# Mutating a minibinder against an XRE family regulator

The target is an XRE family DNA-binding transcriptional regulator from Streptosporangiales, or possibly one domain of it.

Target sequence: MKWNLRLAAANRGIWKASELQRMLAEHGLVISAGKMSGLWSGEPASIKLDDLNIICAVLGCGVDELLIPQPEKVQRVNERQDLPAAASASSTVTPRRKDGRTLPPA

Starting binder sequence: SSKREIVARIKEIVRREASEERAAQEVIRLLRQVLRNGASAEDLKEILEILMDAIDSGEEDRLERVLRQPSFIRFIRSALQ

Predicted starting complex, target first:
């Protein structure tokens, strides 16, 4: 899941965390500078639905602009992220047989 | 990386242009050229995130003013849809 807050804010001409923090506070979401920095520069591990609703209201956006799914990064429990390298190691054998198959001309 | 080179060119445009609106137009022209040369919407997003990191550091007040120009905001909305 990608957290897209900064780009959603940039689309509304908001380029600073402190500016968004003030706007959120005006709409009832009061958070510390440290929490604001984590939302702005990082990816929060979780977000409250009520807070998300206020962020959407302040920016005038849907959740689909803030939360971008990355289902391709979700792996099955038994797979390692580097597993495809082992599969590619077996590809050193040429697929053609010169003694048993005719190669097409270029 | 080529994205950091594009950011460096943007910072130079912002520094050299006397008008913030002209700087915004020159940045738009550069980014349109980058997109025409095969950059993806994702490449543009990464460039914008590097620019926002520079603004967060507090070193780039003029850069922020240029990127706040209405013409630039319209460009971003169109390009990132």
């Amino acid at each position: 899941m990608k957290w897209n807050l900064r780009l959603a804010a940039a689309n509304r001409g908001i380029w600073k965390a402190s500016e968004l923090q003030r706007m959120l506070a005006e709409h009832g979401l009061v958070i510390s500078a440290g929490k604001m920095s984590g939302l702005w520069s990082g990816e929060p591990a979780s977000i409250k639905l009520d807070d998300l609703n206020i962020i959407c209201a302040v920016l005038g956006c849907g959740v689909d602009e803030l939360l971008i799914p990355q289902p391709e990064k979700v792996q099955r429990v038994n797979e390692r992220q580097d597993l495809p390298a082992a599969a590619s190691a077996s590809s050193t054998v040429t697929p053609r047989r010169k003694d048993g198959r005719t190669l097409p001309p270029a | 990386s080529s994205k950091r080179e594009i950011v460096a060119r943007i910072k130079e445009i912002v520094r050299r242009e006397a008008s913030e609106e002209r700087a915004a137009q020159e940045v738009i022209r550069l980014l349109r050229q980058v997109l025409r040369n095969g950059a993806s919407a994702e490449d543009l997003k990464e460039i914008l995130e590097i620019l926002m990191d520079a603004i967060d550091s507090g070193e780039e007040d003029r850069l922020e003013r240029v990127l706040r120009q209405p013409s630039f905001i319209r460009f971003i909305r169109s390009a990132l849809q």

The structures and binding effects described here may be plausible, but all are computed rather than measured.

## Around the target's Trp15 loop

Q: Binder Leu67, in helix 4, rests against target Trp15 and forms a backbone hydrogen bond with it. What does L67W do?

A: Predicted binding is reduced, so the starting design stays. The mutant cannot be placed reliably on the target, leaving its contacts unknown. Tryptophan may be too bulky for the space leucine fills.

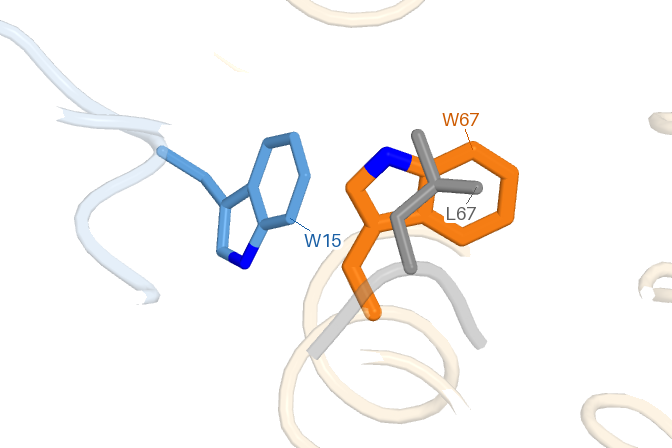
L67W beside target Trp15, with the old side chain gray, the new one orange and target residues blue. In every panel, a dashed line is a polar contact in that particular model; the text follows the consensus of the predictions, so the two can differ.

Q: Binder Leu48, in helix 3, touches target Leu7 and Trp15. How does L48P fare?

A: The modelled interaction gets much weaker, and the mutation is dropped. No trustworthy bound arrangement emerges. Proline lacks the backbone NH that a helix relies on, so it probably distorts helix 3.

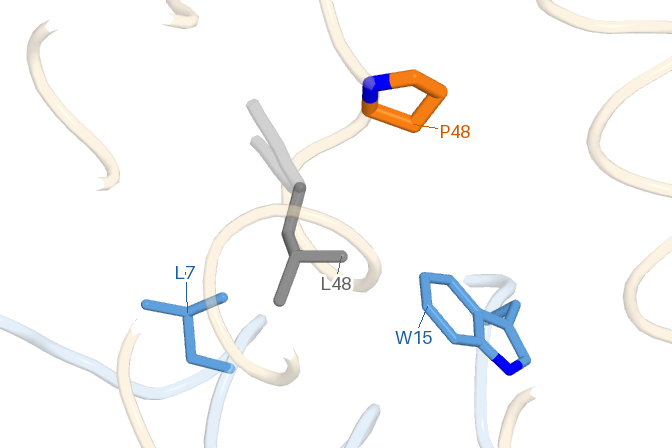
L48P, overlaid on the earlier design's pose, with target Leu7 and Trp15.

Q: Binder Arg68, in helix 4, hydrogen-bonds to the backbone of target Gly13 and forms a salt bridge with Glu19. What follows from R68K?

A: Predicted binding is greatly improved, and this becomes the best design so far. Lys68 makes the same hydrogen bond and salt bridge, while binder Met52 loses touch with target Ala10. The contacts do not explain the gain, though lysine's compact charged tip may fit more easily.

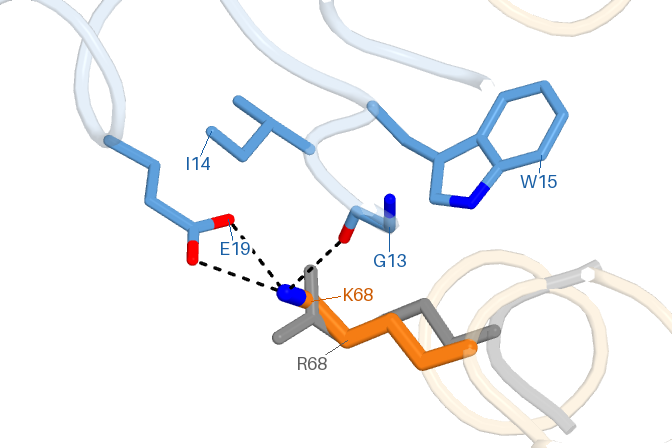
R68K among target Gly13, Ile14, Trp15 and Glu19.

Q: Binder Asp56, in helix 3, lies against target Lys16 and hydrogen-bonds to Trp40 and the Ala17 backbone. What happens with D56Q?

A: Predicted binding is essentially unchanged, and Asp56 stays. Glutamine keeps the Lys16 and Ala17 contacts but bonds to the Trp15 backbone in place of Trp40. Among other shifts, the salt bridge to target Arg6 passes from binder Asp53 to Glu49. These exchanges may roughly cancel.

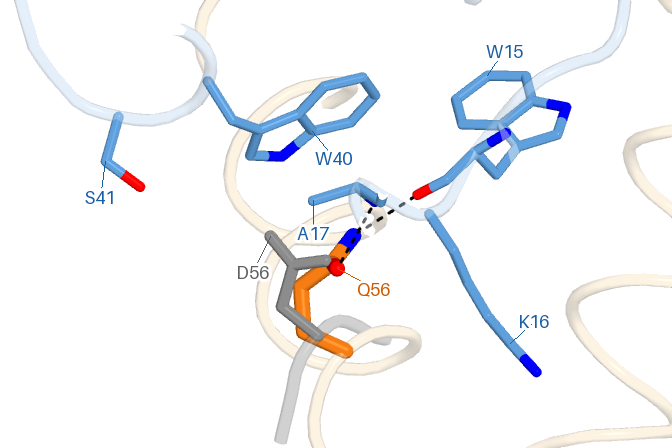
D56Q with target Trp15, Lys16, Ala17, Trp40 and Ser41.

Q: L67Y puts tyrosine where the binder's leucine meets target Trp15. What is the effect?

A: Predicted binding is much weaker, so leucine remains. Tyr67 still touches Trp15 and keeps the backbone hydrogen bond, but binder Ile73 loses Trp15, and contacts along helix 3 shift. The larger ring may disturb the surrounding fit.

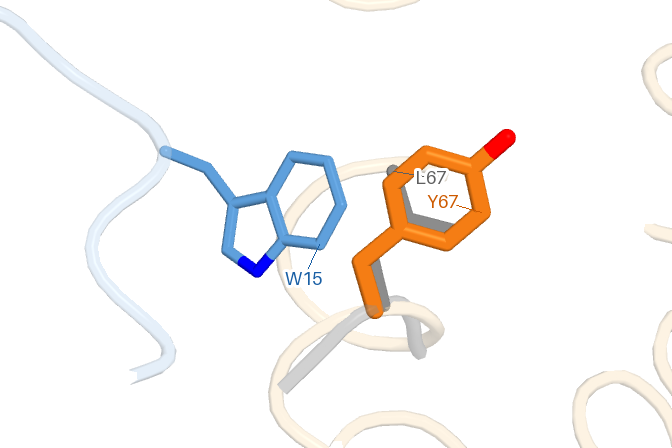
L67Y next to target Trp15.

Q: Binder Lys68 links to the target's Gly13 backbone and Glu19. How does K68P compare?

A: The modelled interaction weakens sharply, and Lys68 is kept. Pro68 touches target Trp15, but the hydrogen bond and salt bridge vanish, and binder Leu48, Glu49 and Ile55 lose packing. The missing charge and strain in helix 4 probably both contribute.

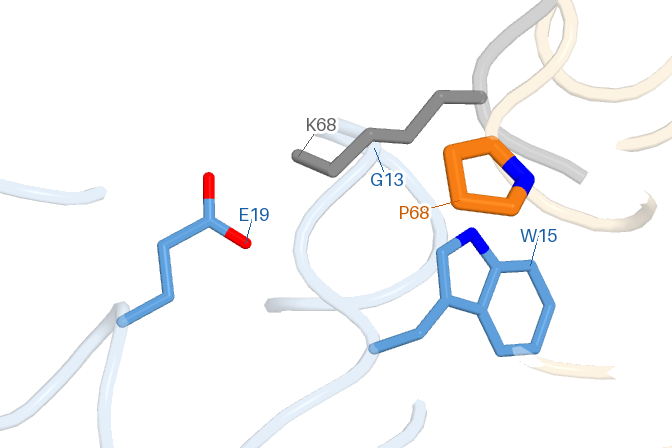
K68P with target Gly13, Trp15 and Glu19.

## Along the target helix from Arg6 to Asn11

Q: In the best design so far, binder Glu49 in helix 3 leans on target Arg6. What does E49L change?

A: Predicted binding is stronger, and E49L is carried forward alongside R68K. Leu49 reaches target Leu7 as well as Arg6, and binder Met52 regains target Ala10. Leucine likely suits the nonpolar surface formed by Leu7 and the hydrocarbon stem of Arg6.

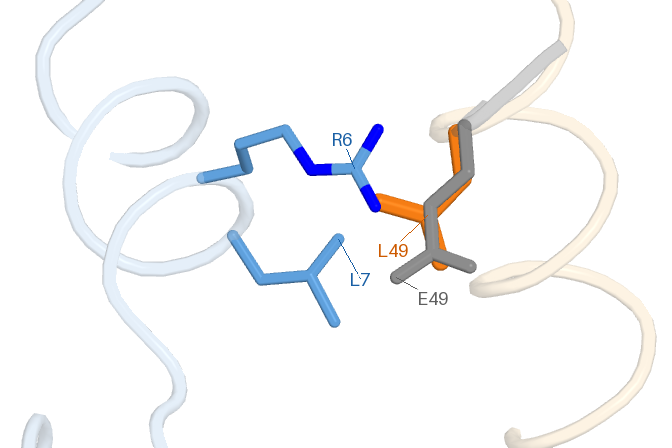
E49L beside target Arg6 and Leu7.

Q: Binder Leu49 now spans target Arg6 and Leu7. What comes of L49Q?

A: This mutant has reduced predicted binding and is set aside. Gln49 touches only Arg6, and binder Met52 parts from target Trp40. Like glutamate, glutamine has a polar tip, which appears to serve this patch less well than leucine's hydrocarbon branch.

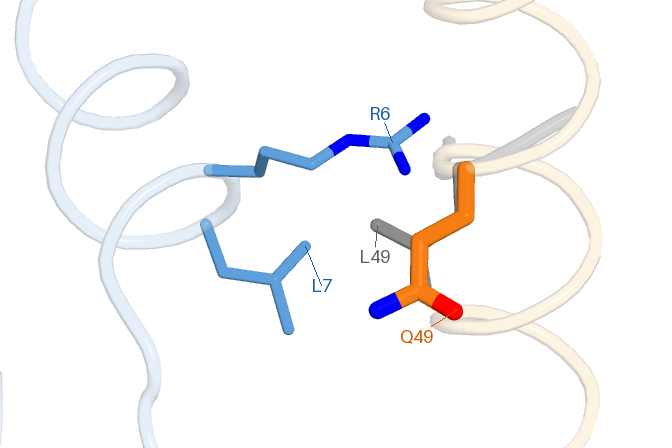
L49Q facing target Arg6 and Leu7.

Q: Binder Asp53, in helix 3, forms a salt bridge with target Arg6. How does D53E, with the same charge on a longer side chain, perform?

A: The modelled interaction is about as strong as before, so Asp53 stays. Glu53 only grazes Arg6. Losing the salt bridge seems to cost little, perhaps because water competes for these charges.

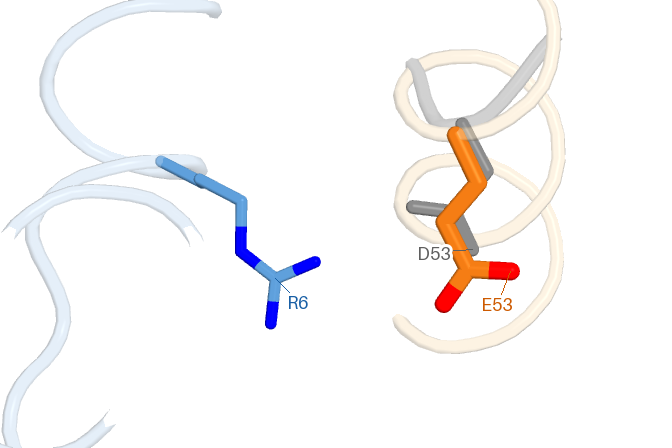
D53E near target Arg6.

Q: Binder Ile76, in helix 5, sits against target Ala10 and Trp15. What does I76Q bring?

A: Predicted binding is weaker, and isoleucine is retained. Gln76 keeps Ala10 and hydrogen-bonds to target Asn11, but leaves Trp15. Binder Leu48 also loses Trp15, and Asp56 loses target Lys16 and Trp40. New contacts, including a salt bridge from binder Asp61 to Lys16, apparently cannot make up for poorer nonpolar cover around Trp15.

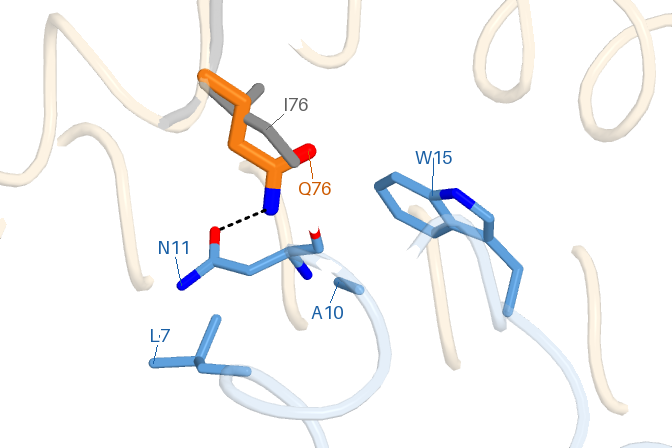
I76Q among target Leu7, Ala10, Asn11 and Trp15.

Q: Binder Arg77, in helix 5, touches target Asn11 and hydrogen-bonds to its backbone. What is the result of R77K?

A: There is no appreciable change in predicted binding, and Arg77 remains. Lys77 still touches Asn11 but lacks the hydrogen bond, suggesting that this bond adds little.

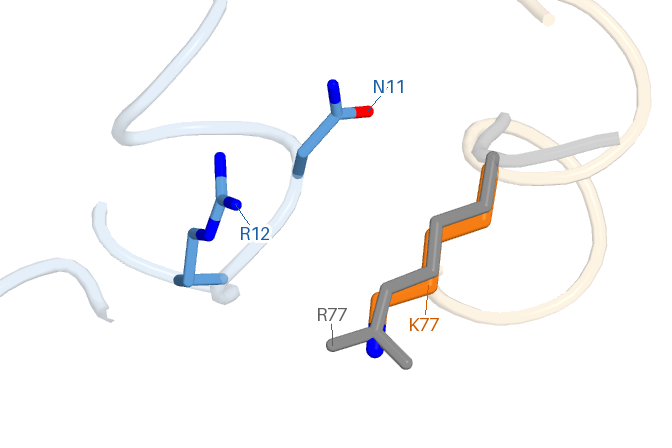
R77K with target Asn11 and Arg12.

## At the target's Trp15, Lys16 and Ala17

Q: Binder Ile55, in helix 3, contacts target Trp15 and Lys16. What happens when I55L moves the side chain's branch point?

A: Predicted binding stays about level, so the mutation is not adopted. Leu55 meets the same residues, although binder Met52, Asp56 and Ile76 lose some packing. The site seems to accept either shape of medium-sized nonpolar side chain.

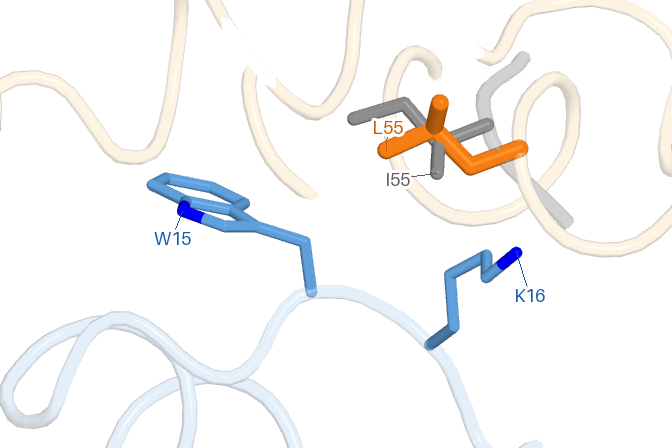
I55L beside target Trp15 and Lys16.

Q: Binder Leu67 still lies against target Trp15, with its backbone hydrogen bond. How does L67Y behave now that Leu49 is present?

A: Once more the modelled interaction gets much weaker, and Leu67 stays. Tyr67 preserves the Trp15 contacts, and the only loss is between binder Leu48 and target Leu7, which hardly explains so large a drop. Together with L67W, the tyrosine mutants suggest that large aromatic rings fit poorly here.

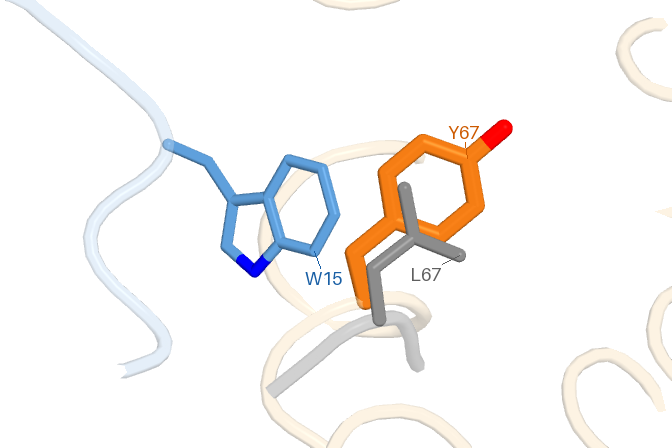
L67Y in the Leu49 design, with target Trp15.

Q: Binder Phe72, in helix 5, nestles against target Trp15. What does F72R do?

A: Predicted binding is greatly reduced, so phenylalanine is kept. Arg72 scarcely reaches Trp15, and binder Lys68 loses its hydrogen bond to target Gly13. Target Lys16 gains a salt bridge with binder Asp61 but loses contact with Asp56. A flexible, charged side chain is probably a poor substitute for a nonpolar ring beside tryptophan.

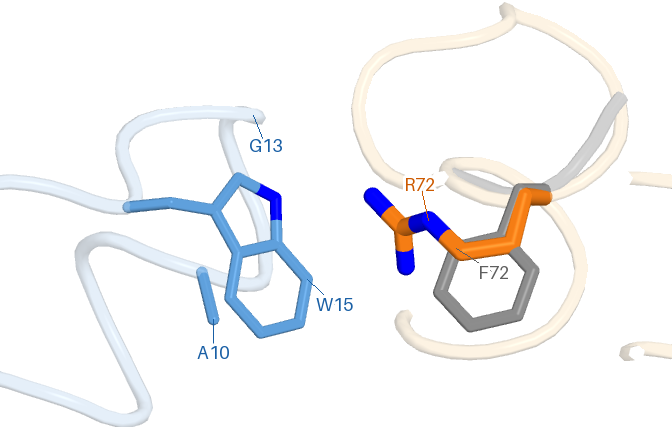
F72R with target Ala10, Gly13 and Trp15.

Q: Binder Asp56 touches target Lys16 and hydrogen-bonds to Trp40 and the Ala17 backbone. How does D56W turn out?

A: The modelled interaction gets weaker, and the mutant is discarded. Trp56 merely rests on Ala17, without aspartate's hydrogen bonds. This site appears to prefer a compact polar group to a broad ring.

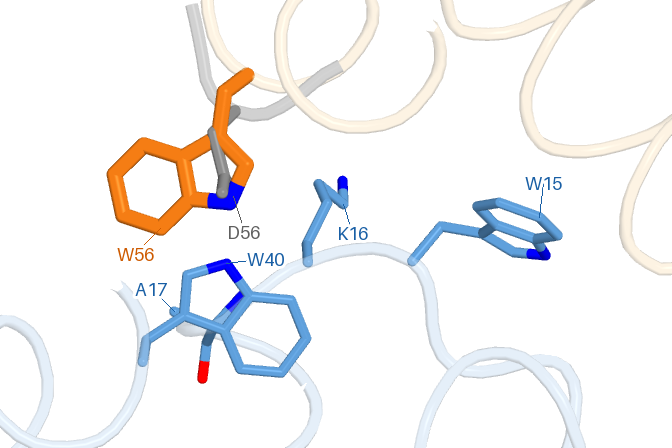
D56W among target Trp15, Lys16, Ala17 and Trp40.

Q: D56N swaps that same aspartate, in contact with target Lys16, Ala17 and Trp40, for a neutral amide. What is the effect?

A: Predicted binding is improved, and the mutation is kept. Asn56 hydrogen-bonds to the backbones of target Trp15 and Ala17, giving up Lys16 and Trp40. Binder Asp61 gains a salt bridge to Lys16, while Leu48 loses Trp15. An amide can both donate and accept hydrogen bonds, which suits exposed backbone. Glutamine makes the same bonds without a gain in an earlier design, so asparagine's shorter, less flexible side chain may matter too.

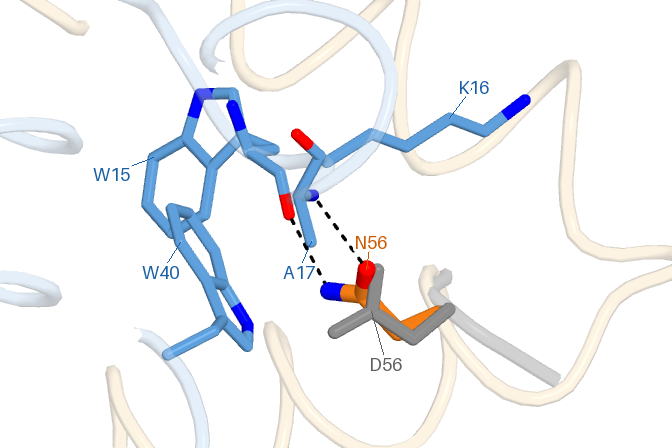
D56N among target Trp15, Lys16, Ala17 and Trp40.

## The interface as a whole

The best design overall is R68K + E49L + D56N, with much stronger predicted binding than the starting design.

Final binder sequence: SSKREIVARIKEIVRREASEERAAQEVIRLLRQVLRNGASAEDLKEILLILMDAINSGEEDRLERVLKQPSFIRFIRSALQ

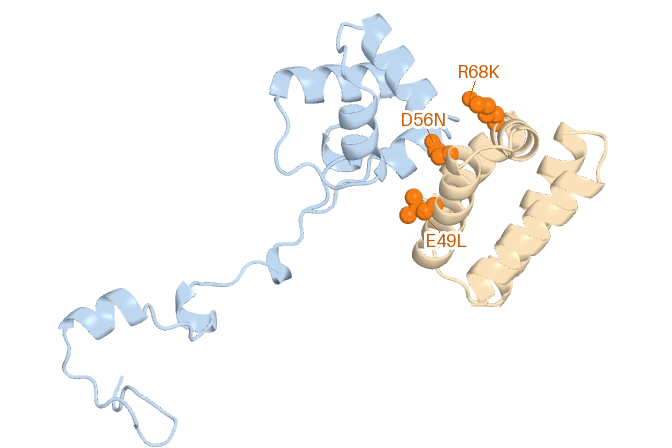
The final complex, with the target pale blue, the binder pale orange and the side chains changed by R68K + E49L + D56N as orange spheres.

The predictions favor a close nonpolar fit around target Trp15: leucine at binder position 67, phenylalanine at 72, isoleucine at 76, and isoleucine or leucine at 55. Binder Met52 also lines this site but is untested. Against target Arg6 and Leu7, they favor leucine at position 49 over glutamate or glutamine.

For the polar contacts, they favor lysine at binder position 68, reaching the target's Gly13 backbone and Glu19, and asparagine at 56, pairing with the Trp15 and Ala17 backbones. Binder positions 53 and 77 tolerate swaps that preserve charge. The predictions argue against proline at helical positions 48 and 68, large aromatic rings at 56 and 67, and polar or charged replacements for Phe72 and Ile76.